# Shaping a nanobody against an archaeal phosphodiesterase

The surface this nanobody covers is a cluster of loops on an archaeal YfcE family phosphodiesterase. It mixes aromatic rings and other nonpolar groups with histidines, asparagines, glutamates and lysines.

Target sequence: MNILLLSDIHSNTYTLLTRLPKIVSENDINLCLISGDLTNFAPIRAFQKTMNLVCQILEDRPIVWVPGNCDPRESLEIEKIECAINAHGRIVKVEEFKIFGIGGSLKGPFETNIEFTEEEFNKIISENLTEDFDILLLHEPPYMTKVDTVYDKHVGSKTIRALIEEKKPKLVACGHIHESKGIDYIGESIIINPGPFKLGHYVIVSLMDAEVKVVKNV

Starting nanobody: QVQLVESGGGLVQAGGSLRLSCAASGYIFGINAMGWYRQAPGKERELVAGINLVKGSTYYADSVKGRFTISRDNAKNTVYLQMNSLKPEDTAVYYCAAADNGGTYQSYWGQGTQVTVSS

A model of the two together, with the target as the first chain:
């Protein structure tokens, strides 16, 4: 299964329209994961319109997303937009793979739309995680990785890191920290921040026999 | 690329006022927040004041609340820090910063402007 990892589109529909069709046509994509911030403080109708564009480009390919901190709060309550399924606080099954998602970010110095405390992350997990899963879809990166660094400081979630250490998902996709595009590991779990798609960054991974391989890293 | 240029620093007596300016240029549509950090000798850089350019909400460190005011002029892509009732402990290099990752963390920095408050 080839999985396209996108993050941090921030309402850049030009890049969606000019880049994503070529990515899909040139690669054998079976699933698309969106690690939040599809929009940049847009109202819910614009969020839905932007997701519809993604759905049109990907056609019948499954899309699973979580909201980012810049997405409208109403997106937390929407289970599905056309073909695109919200994994925030639920298990989403695609073929044999189970996806659990956590949207939003920790609170930072500048106020945004969807922010949680570590305790609120813990509550989302304890109330909603009822079974094992293969893929963790995030916006906020896990603490103490190559993907949670802002100017020599780790700003990721300790709660999310602890979840990964306990549940050992095969793949963790995140975003949020644009300058920390990269790949790291927590144990055998691969942690990927594909970087902001508003700048044309993306990652393609292959998931076979419980092994994750990076096929493309742009 | 976003460039940030600070101005308005200088020497002032305690109890005085200064107004810092930060002009943004380049691809400014990707900036969601701007703010002011300061770094005194031997100390870590700290956030002093911030503004979310989309939501309009503001932040102030406790040490400057009631004395400093952040504001903006969208037509000039400029953010201001009005610093009143200045104290010697406000002496620092003041850096403008801008965030493009959801207004959460700074991605761009200015070169800094010195503020010196004499007793």
């Amino acid at each position: 299964m080839n999985i396209l990892l996108l993050s941090d589109i921030h309402s850049n529909t030009y890049t969606l329209l000019t880049r994503l069709p070529k990515i899909v046509s040139e690669n054998d994509i079976n699933l698309c994961l969106i690690s939040g911030d599809l929009t940049n403080f847009a109202p819910i109708r614009a969020f839905q319109k932007t997701m519809n564009l993604v759905c049109q480009i990907l056609e019948d390919r499954p899309i699973v997303w979580v909201p980012g901190n810049c997405d409208p709060r109403e997106s937390l309550e929407i289970e599905k937009i056309e073909c695109a399924i919200n994994a925030h606080g639920r298990i989403v099954k695609v073929e044999e793979f189970k996806i659990f998602g956590i949207g939003g970010s920790l609170k930072g110095p500048f106020e945004t739309n969807i922010e949680f405390t570590e305790e609120e992350f813990n509550k989302i997990i304890s109330e909603n995680l009822t079974e094992d899963f293969d893929i963790l879809l995030l916006h906020e990166p896990p603490y103490m990785t190559k993907v949670d660094t802002v100017y020599d400081k780790h700003v990721g979630s300790k709660t999310i890191r602890a979840l990964i250490e306990e549940k050992k998902p095969k793949l963790v996709a995140c975003g949020h920290i644009h300058e920390s595009k990269g790949i790291d590991y927590i144990g055998e779990s691969i942690i990927i921040n594909p970087g902001p798609f508003k700048l044309g960054h993306y990652v393609i991974v292959s998931l076979m026999d419980a092994e994750v391989k990076v096929v493309k890293n742009v | 690329q976003v460039q940030l240029v600070e101005s308005g620093g200088g020497l002032v007596q305690a109890g005085g006022s200064l107004r810092l300016s930060c002009a943004a240029s380049g691809y400014i549509f990707g900036i969601n927040a701007m703010g002011w950090y300061r770094q005194a000798p031997g100390k870590e850089r700290e956030l002093v004041a911030g503004i979310n350019l989309v939501k309009g909400s503001t932040y102030y460190a406790d040490s400057v609340k009631g004395r400093f005011t952040i504001s903006r002029d969208n037509a000039k892509n400029t953010v201001y820090l009005q610093m009143n009732s200045l104290k010697p402990e406000d002496t620092a290099v003041y850096y403008c910063a801008a965030a493009d990752n959801g207004g959460t963390y700074q991605s761009y920095w200015g070169q800094g402007t010195q503020v010196t408050v004499s007793s």

All structures and changes in binding described here come from a computer model that judges predicted interfaces, and none is measured. Residues are numbered sequentially along each chain, without an antibody numbering scheme. Each candidate is built on, and compared with, the best design so far, called the template.

At the start, the binder's CDR1 and CDR2 loops meet target F41, its A33, L47 and A99 rest against target F110, and its CDR3 extends to target N69, V150 and H176.

## Y59R

What happens when arginine replaces tyrosine 59 in CDR2?

The modelled interaction gets stronger. The tyrosine only grazes target P109, whereas the arginine hydrogen bonds to the backbone of target G108 and F110, lies against E111 and forms a salt bridge with E115. A long, positive hydrogen bond donor appears well suited to this acidic loop, even though binder D100 loses its salt bridge to target K198. Y59R joins the template.

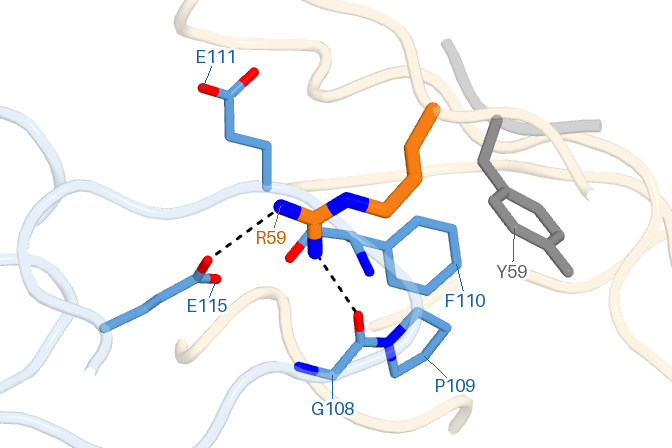
Y59R beside target G108, P109, F110, E111 and E115, with the old side chain gray, the new one orange and target residues blue. Here and below, any dashes link polar atoms that lie close in one sampled model; only those that persist from model to model count as bonds in the text.

## G103A

Does adding a methyl group at CDR3 position 103 matter?

By the model, this candidate is more likely to bind. Glycine brushes target F110 and alanine brushes target H178, while neighboring binder G102 gains a backbone hydrogen bond to target H10. These contacts explain little, though alanine may steady the loop by limiting its flexibility. G103A is carried forward.

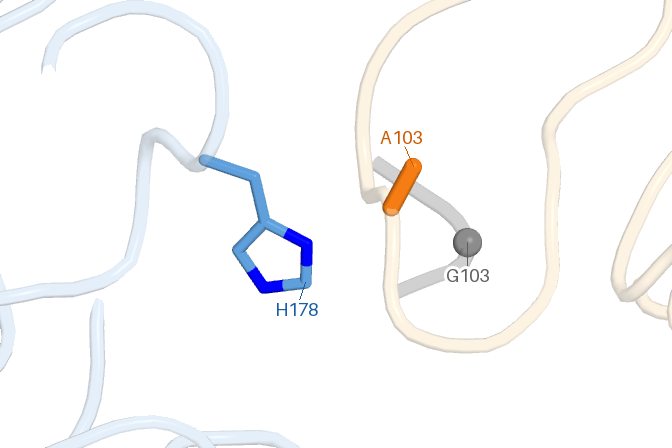
G103A near target H178, with the old binder laid onto the new pose.

## K55I

How does isoleucine fare in place of lysine 55 in CDR2?

Predicted binding weakens. Both side chains lean on target F41, but only lysine can hydrogen bond to target N113. The bond from binder S57 to target E111 also disappears. Lysine probably serves twice here, with its carbon chain on the ring and its amino group on a polar partner. K55 stays.

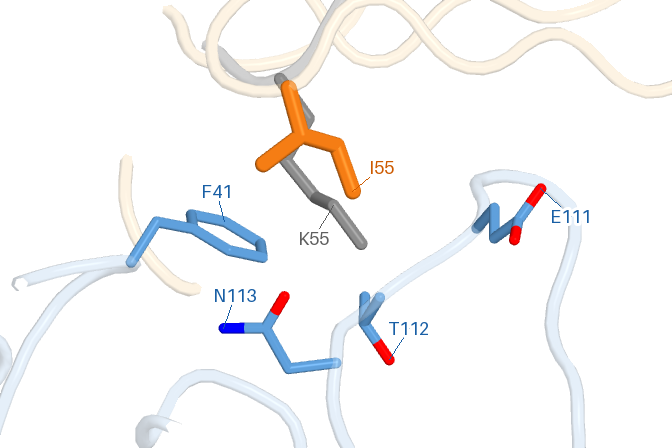
K55I with target F41, E111, T112 and N113.

## V54W/A99S/Y105L

What comes of combining V54W in CDR2 with A99S and Y105L in CDR3?

Together they strengthen the modelled interaction. Tryptophan takes over valine's contact with target F41, and serine settles against target F110, which alanine only skims in the template. Leucine keeps tyrosine's contact with target P109 but gives up V150, V155 and I177.

Elsewhere, binder N32 gains contact with target F41 and binder N101 with target H178, while binder G102 loses its bond to target H10. No single mutation can take the credit, and all three enter the template.

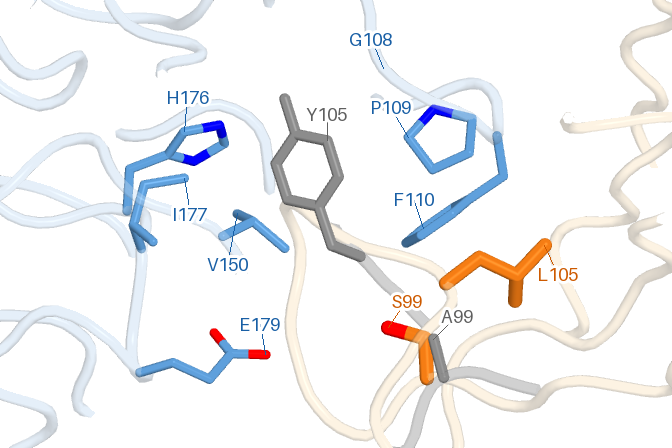
Y105L and A99S among target residues including P109, F110, V150 and I177.

## S57T/N101F/A103V

How does the template respond to larger side chains at CDR2 position 57 and CDR3 positions 101 and 103?

It becomes far less likely to bind, by the model. Threonine still touches target E111 but lacks serine's hydrogen bond to it. Phenylalanine trades asparagine's contact with target H178 for H10 and K198, while valine, like alanine, meets target H176.

The backbone bonds from binder D100 to target K198 and from binder G102 to target N69 are lost. Added bulk may unseat CDR3, although the three effects cannot be separated. The template is unchanged.

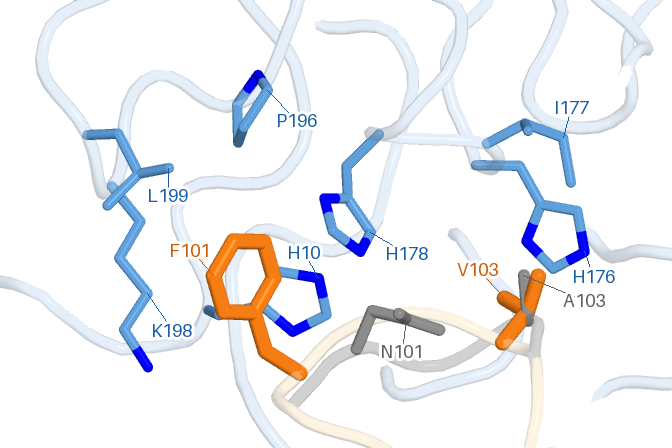
N101F and A103V near target H10, H176, H178 and K198.

## L105I

What follows when leucine 105 in CDR3 becomes its isomer, isoleucine?

The modelled interaction gets much weaker. The side chain leaves target P109 for V150. Despite some new contacts elsewhere, binder G102 loses its bond to target N69, binder A103 leaves target H176, and binder N52 leaves target F110. Isoleucine branches closer to the backbone, which may alter how the loop sits, so shape seems to matter beyond hydrophobicity. L105 is retained.

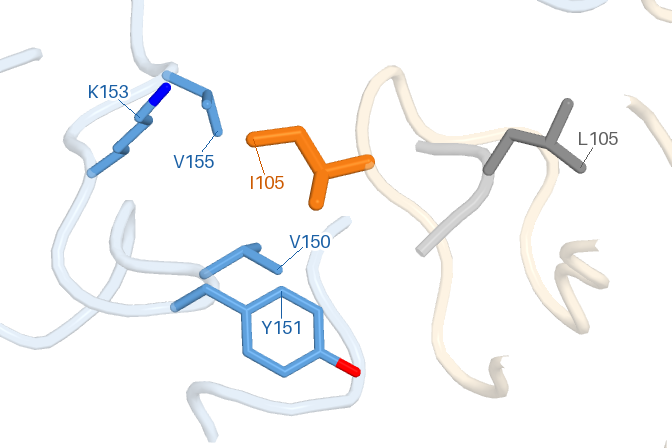
L105I with target V150, Y151, K153 and V155, the old binder overlaid on the new pose.

## W54V/A103V/L105Y

What if binder positions 54 and 105 return to their starting residues while 103 becomes valine?

Predicted binding falls sharply. V54 still meets target F41, and Y105 recovers its broad contact with target P109, V150, V155 and I177. V103, however, lies against target F41 and F110 instead of H176. The nanobody shifts, and its N52 and R59 no longer rest on target F110.

Both candidates containing A103V fare badly, which suggests limited room there, but neither isolates that mutation. This combination is set aside.

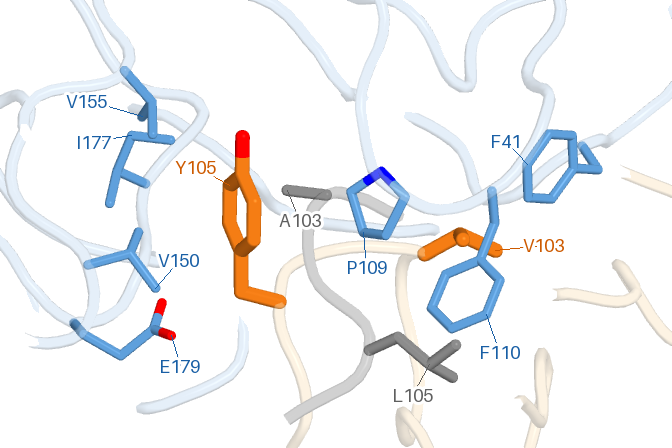
A103V and L105Y near target F41, P109, F110 and V150, with the old binder superimposed on the new pose.

## S57D/G102L/T104R

What is the effect of aspartate at CDR2 position 57, together with leucine at 102 and arginine at 104 in CDR3?

The model finds binding far less likely. It cannot place this candidate reliably, so only the old contacts offer clues. Aspartate brings a negative charge to where serine bonds to target E111. Leucine replaces a glycine whose backbone bonds to target N69, and arginine is much longer than the threonine beside target V150 and E179. Repulsion, crowding or both could be responsible, and none of these mutations is kept.

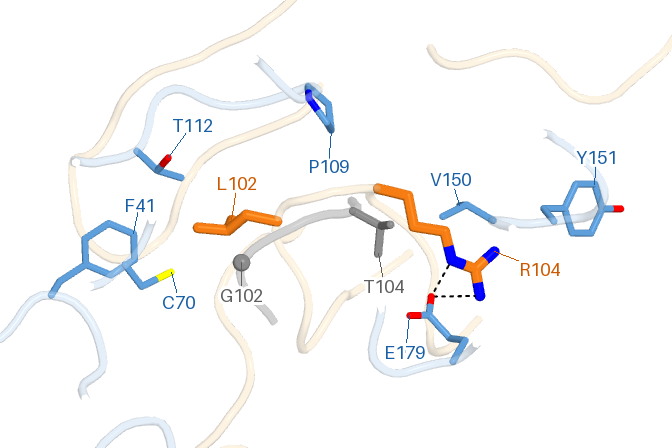
G102L and T104R with target residues including F41, C70, V150 and E179.

## T104V

What happens when a methyl group replaces the hydroxyl of threonine 104 in CDR3?

The computed interaction weakens greatly. Valine has nearly the same shape and keeps the contact with target V150, but it cannot hydrogen bond to target E179. Binder N101 picks up a bond to that glutamate, while binder D100 comes close to it, bringing like charges together. The hydroxyl thus appears important for accommodating this target acid, and T104 remains.

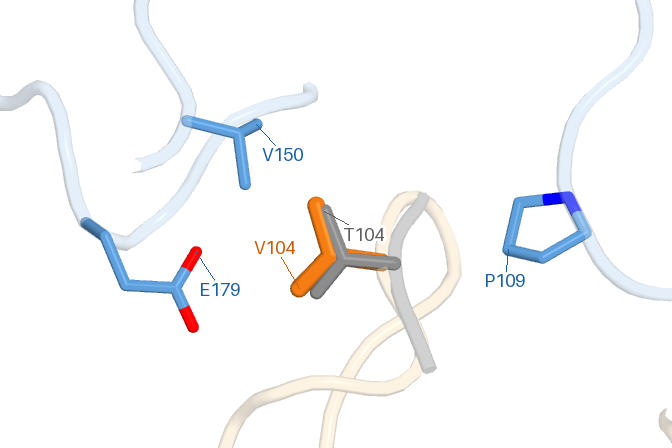
T104V beside target P109, V150 and E179.

## W54H

How does histidine compare with tryptophan at CDR2 position 54?

Modelled binding is essentially unchanged. Both rings rest against target F41, suggesting that a smaller aromatic face is enough for this contact. With no clear gain, the template keeps W54.

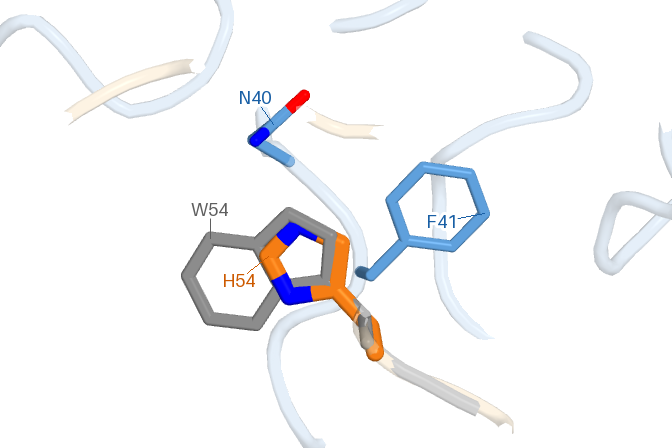
W54H next to target N40 and F41.

## N32Y

What does tyrosine do in place of asparagine 32 in CDR1?

It makes the nanobody less likely to bind, by the model. Asparagine hydrogen bonds to target N40 and touches F41. Tyrosine instead lies against target H10 and N40 and bonds to K198. Further hydrogen bonds appear in CDR3, so the contacts do not fully explain the decline, but the short amide may simply fit this spot better. N32 stays.

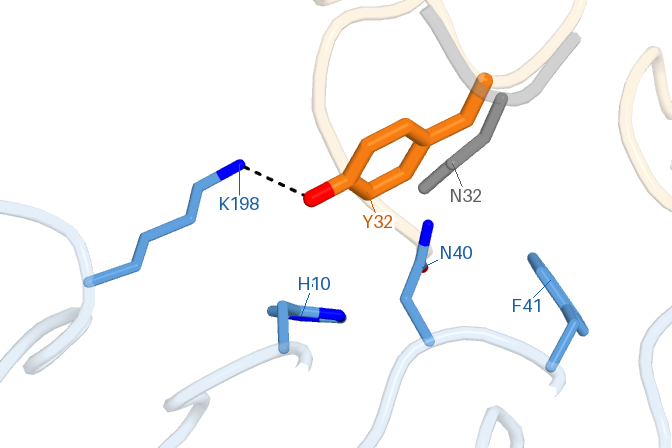
N32Y among target H10, N40, F41 and K198.

## S57Y/R59E/T104I

How does a candidate fare with tyrosine at 57 and glutamate at 59 in CDR2, plus isoleucine at 104 in CDR3?

Its modelled interaction is far weaker. No dependable arrangement of the complex emerges. In the template, these positions bond to target E111, E115 and E179, respectively. Glutamate would plausibly repel the acidic loop, isoleucine lacks threonine's hydroxyl, and tyrosine may be too large for serine's place. Their shares are unknown, and the template stands.

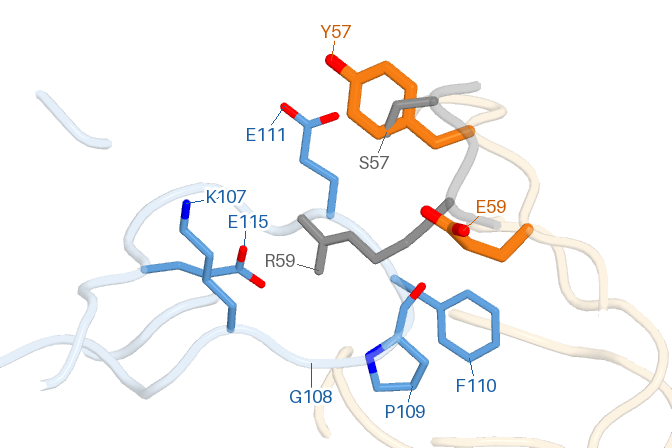
R59E and S57Y beside target K107 through E111 and E115.

## R59Y

What happens if the starting tyrosine returns to binder position 59 in the current template?

Binding becomes much less likely, according to the model. Tyrosine touches target F110 but makes neither arginine's bonds to the target backbone nor its salt bridge to E115. The nanobody moves, separating binder S57 from target E111 and binder S99 from target F110. New bonds to target H178 and K198 apparently do not compensate. R59, which seems to position its neighbors as well, is kept.

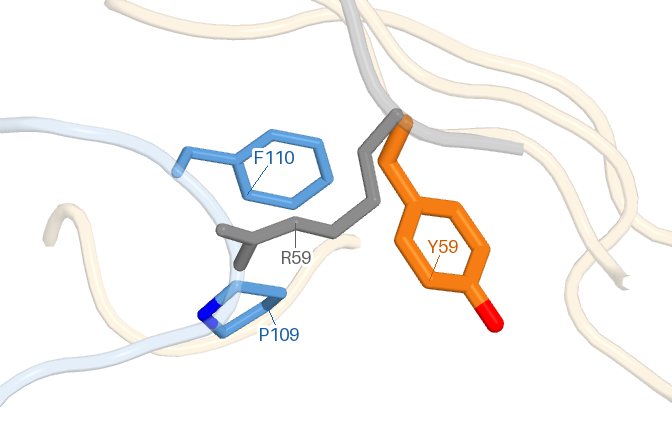
R59Y with target P109 and F110, the old binder laid over the new pose.

## R59I/A103S/L105D

What results from a nonpolar isoleucine at CDR2 position 59, with serine at 103 and aspartate at 105 in CDR3?

The predicted interaction gets far weaker. The model settles on no trustworthy placement, leaving the new contacts unknown. Isoleucine cannot reproduce arginine's polar bonds, aspartate puts a charge where leucine meets nonpolar target P109, and serine adds a hydroxyl near target H176. Any of these may contribute, and the candidate is dropped.

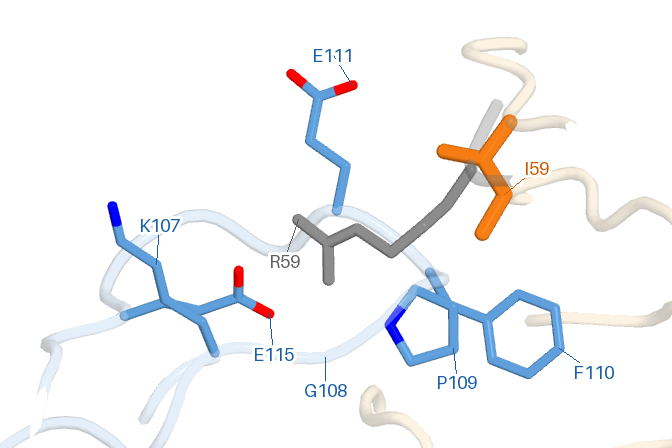
R59I near target G108, P109, F110, E111 and E115.

## R59A

What does shortening binder residue 59 to alanine do?

It greatly weakens the modelled interaction. Alanine hardly reaches target P109 and F110, and arginine's bonds are gone. The binder shifts and its S57 again loses target E111, although salt bridges form from binder K55 to target E111 and from binder D100 to target K198. Since both small alanine and large tyrosine fall short, arginine's charge and hydrogen bonding probably matter more than bulk. The template retains R59.

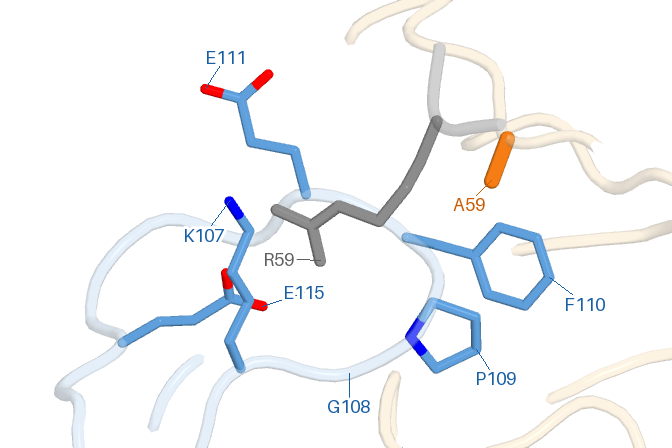
R59A alongside target K107 through E111 and E115.

## M34V/W54V/R59Y

How does M34V in CDR1 combine with the starting residues at CDR2 positions 54 and 59?

By the model, this candidate is much less likely to bind. Methionine has no lasting target contact, and its replacement only grazes target F110. V54 stays on target F41, while Y59 rests on target P109 without arginine's bonds. The binder shifts and its S57 parts from target E111. R59Y alone causes a large decline and could account for this one, leaving the role of M34V unclear. Nothing is carried forward.

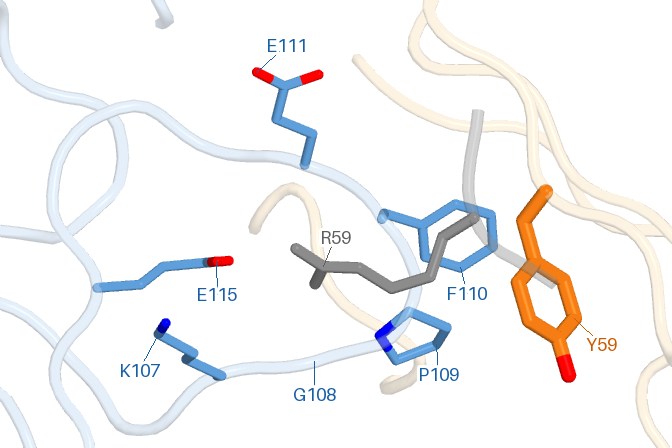
R59Y by target G108, P109, F110, E111 and E115.

## W54L

How does leucine perform in place of tryptophan 54 in CDR2?

The modelled interaction gets weaker. Leucine still touches target F41, so the contacts alone do not explain the difference. Because histidine matches tryptophan and leucine does not, a flat ring may suit the target's phenylalanine better than a branched aliphatic group. W54 stays.

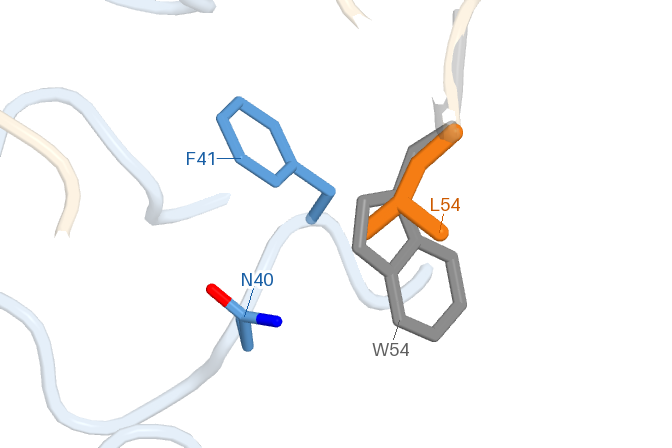
W54L beside target N40 and F41.

## Y59R/G103A/V54W/A99S/Y105L

The best design overall carries these five mutations. Its modelled interaction is far stronger than that of the starting nanobody, and its interface is predicted with confidence.

Final nanobody: QVQLVESGGGLVQAGGSLRLSCAASGYIFGINAMGWYRQAPGKERELVAGINLWKGSTRYADSVKGRFTISRDNAKNTVYLQMNSLKPEDTAVYYCAASDNGATLQSYWGQGTQVTVSS

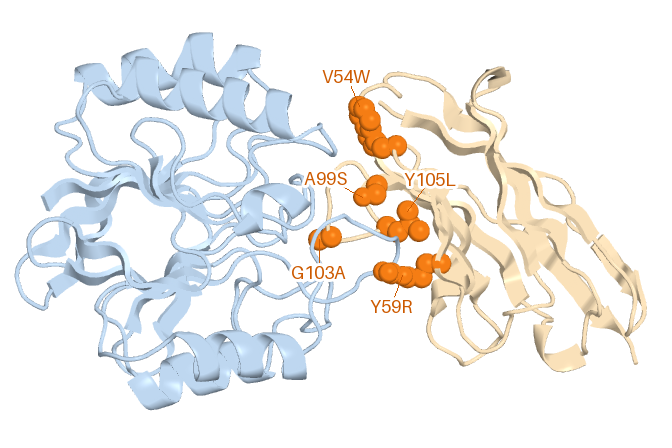
The whole final complex, with the target pale blue, the binder pale orange and side chains that differ from the start shown as orange spheres.

## What this target wants from a binder

The predictions most clearly favor arginine at binder position 59, where it bonds to the backbone of target G108 and F110 and pairs with E115. They also favor threonine at 104, offering a hydroxyl to target E179 while touching V150. Around target F41, they prefer tryptophan or histidine at 54, a lysine at 55 that reaches target N113, and an asparagine at 32 that bonds to target N40.

In CDR3, the model prefers alanine to glycine at 103, and leucine to isoleucine at 105, against target P109. Serine at 57 and 99, asparagine at 101 and glycine at 102 belong to the favored interface too, though the evidence for them comes only from combined mutations.

The predictions argue against replacing R59, removing the polar groups at 55 or 104, or putting tyrosine at 32. Less certainly, they disfavor extra bulk at binder positions 101 to 103 and new acidic side chains facing the target's glutamates or P109.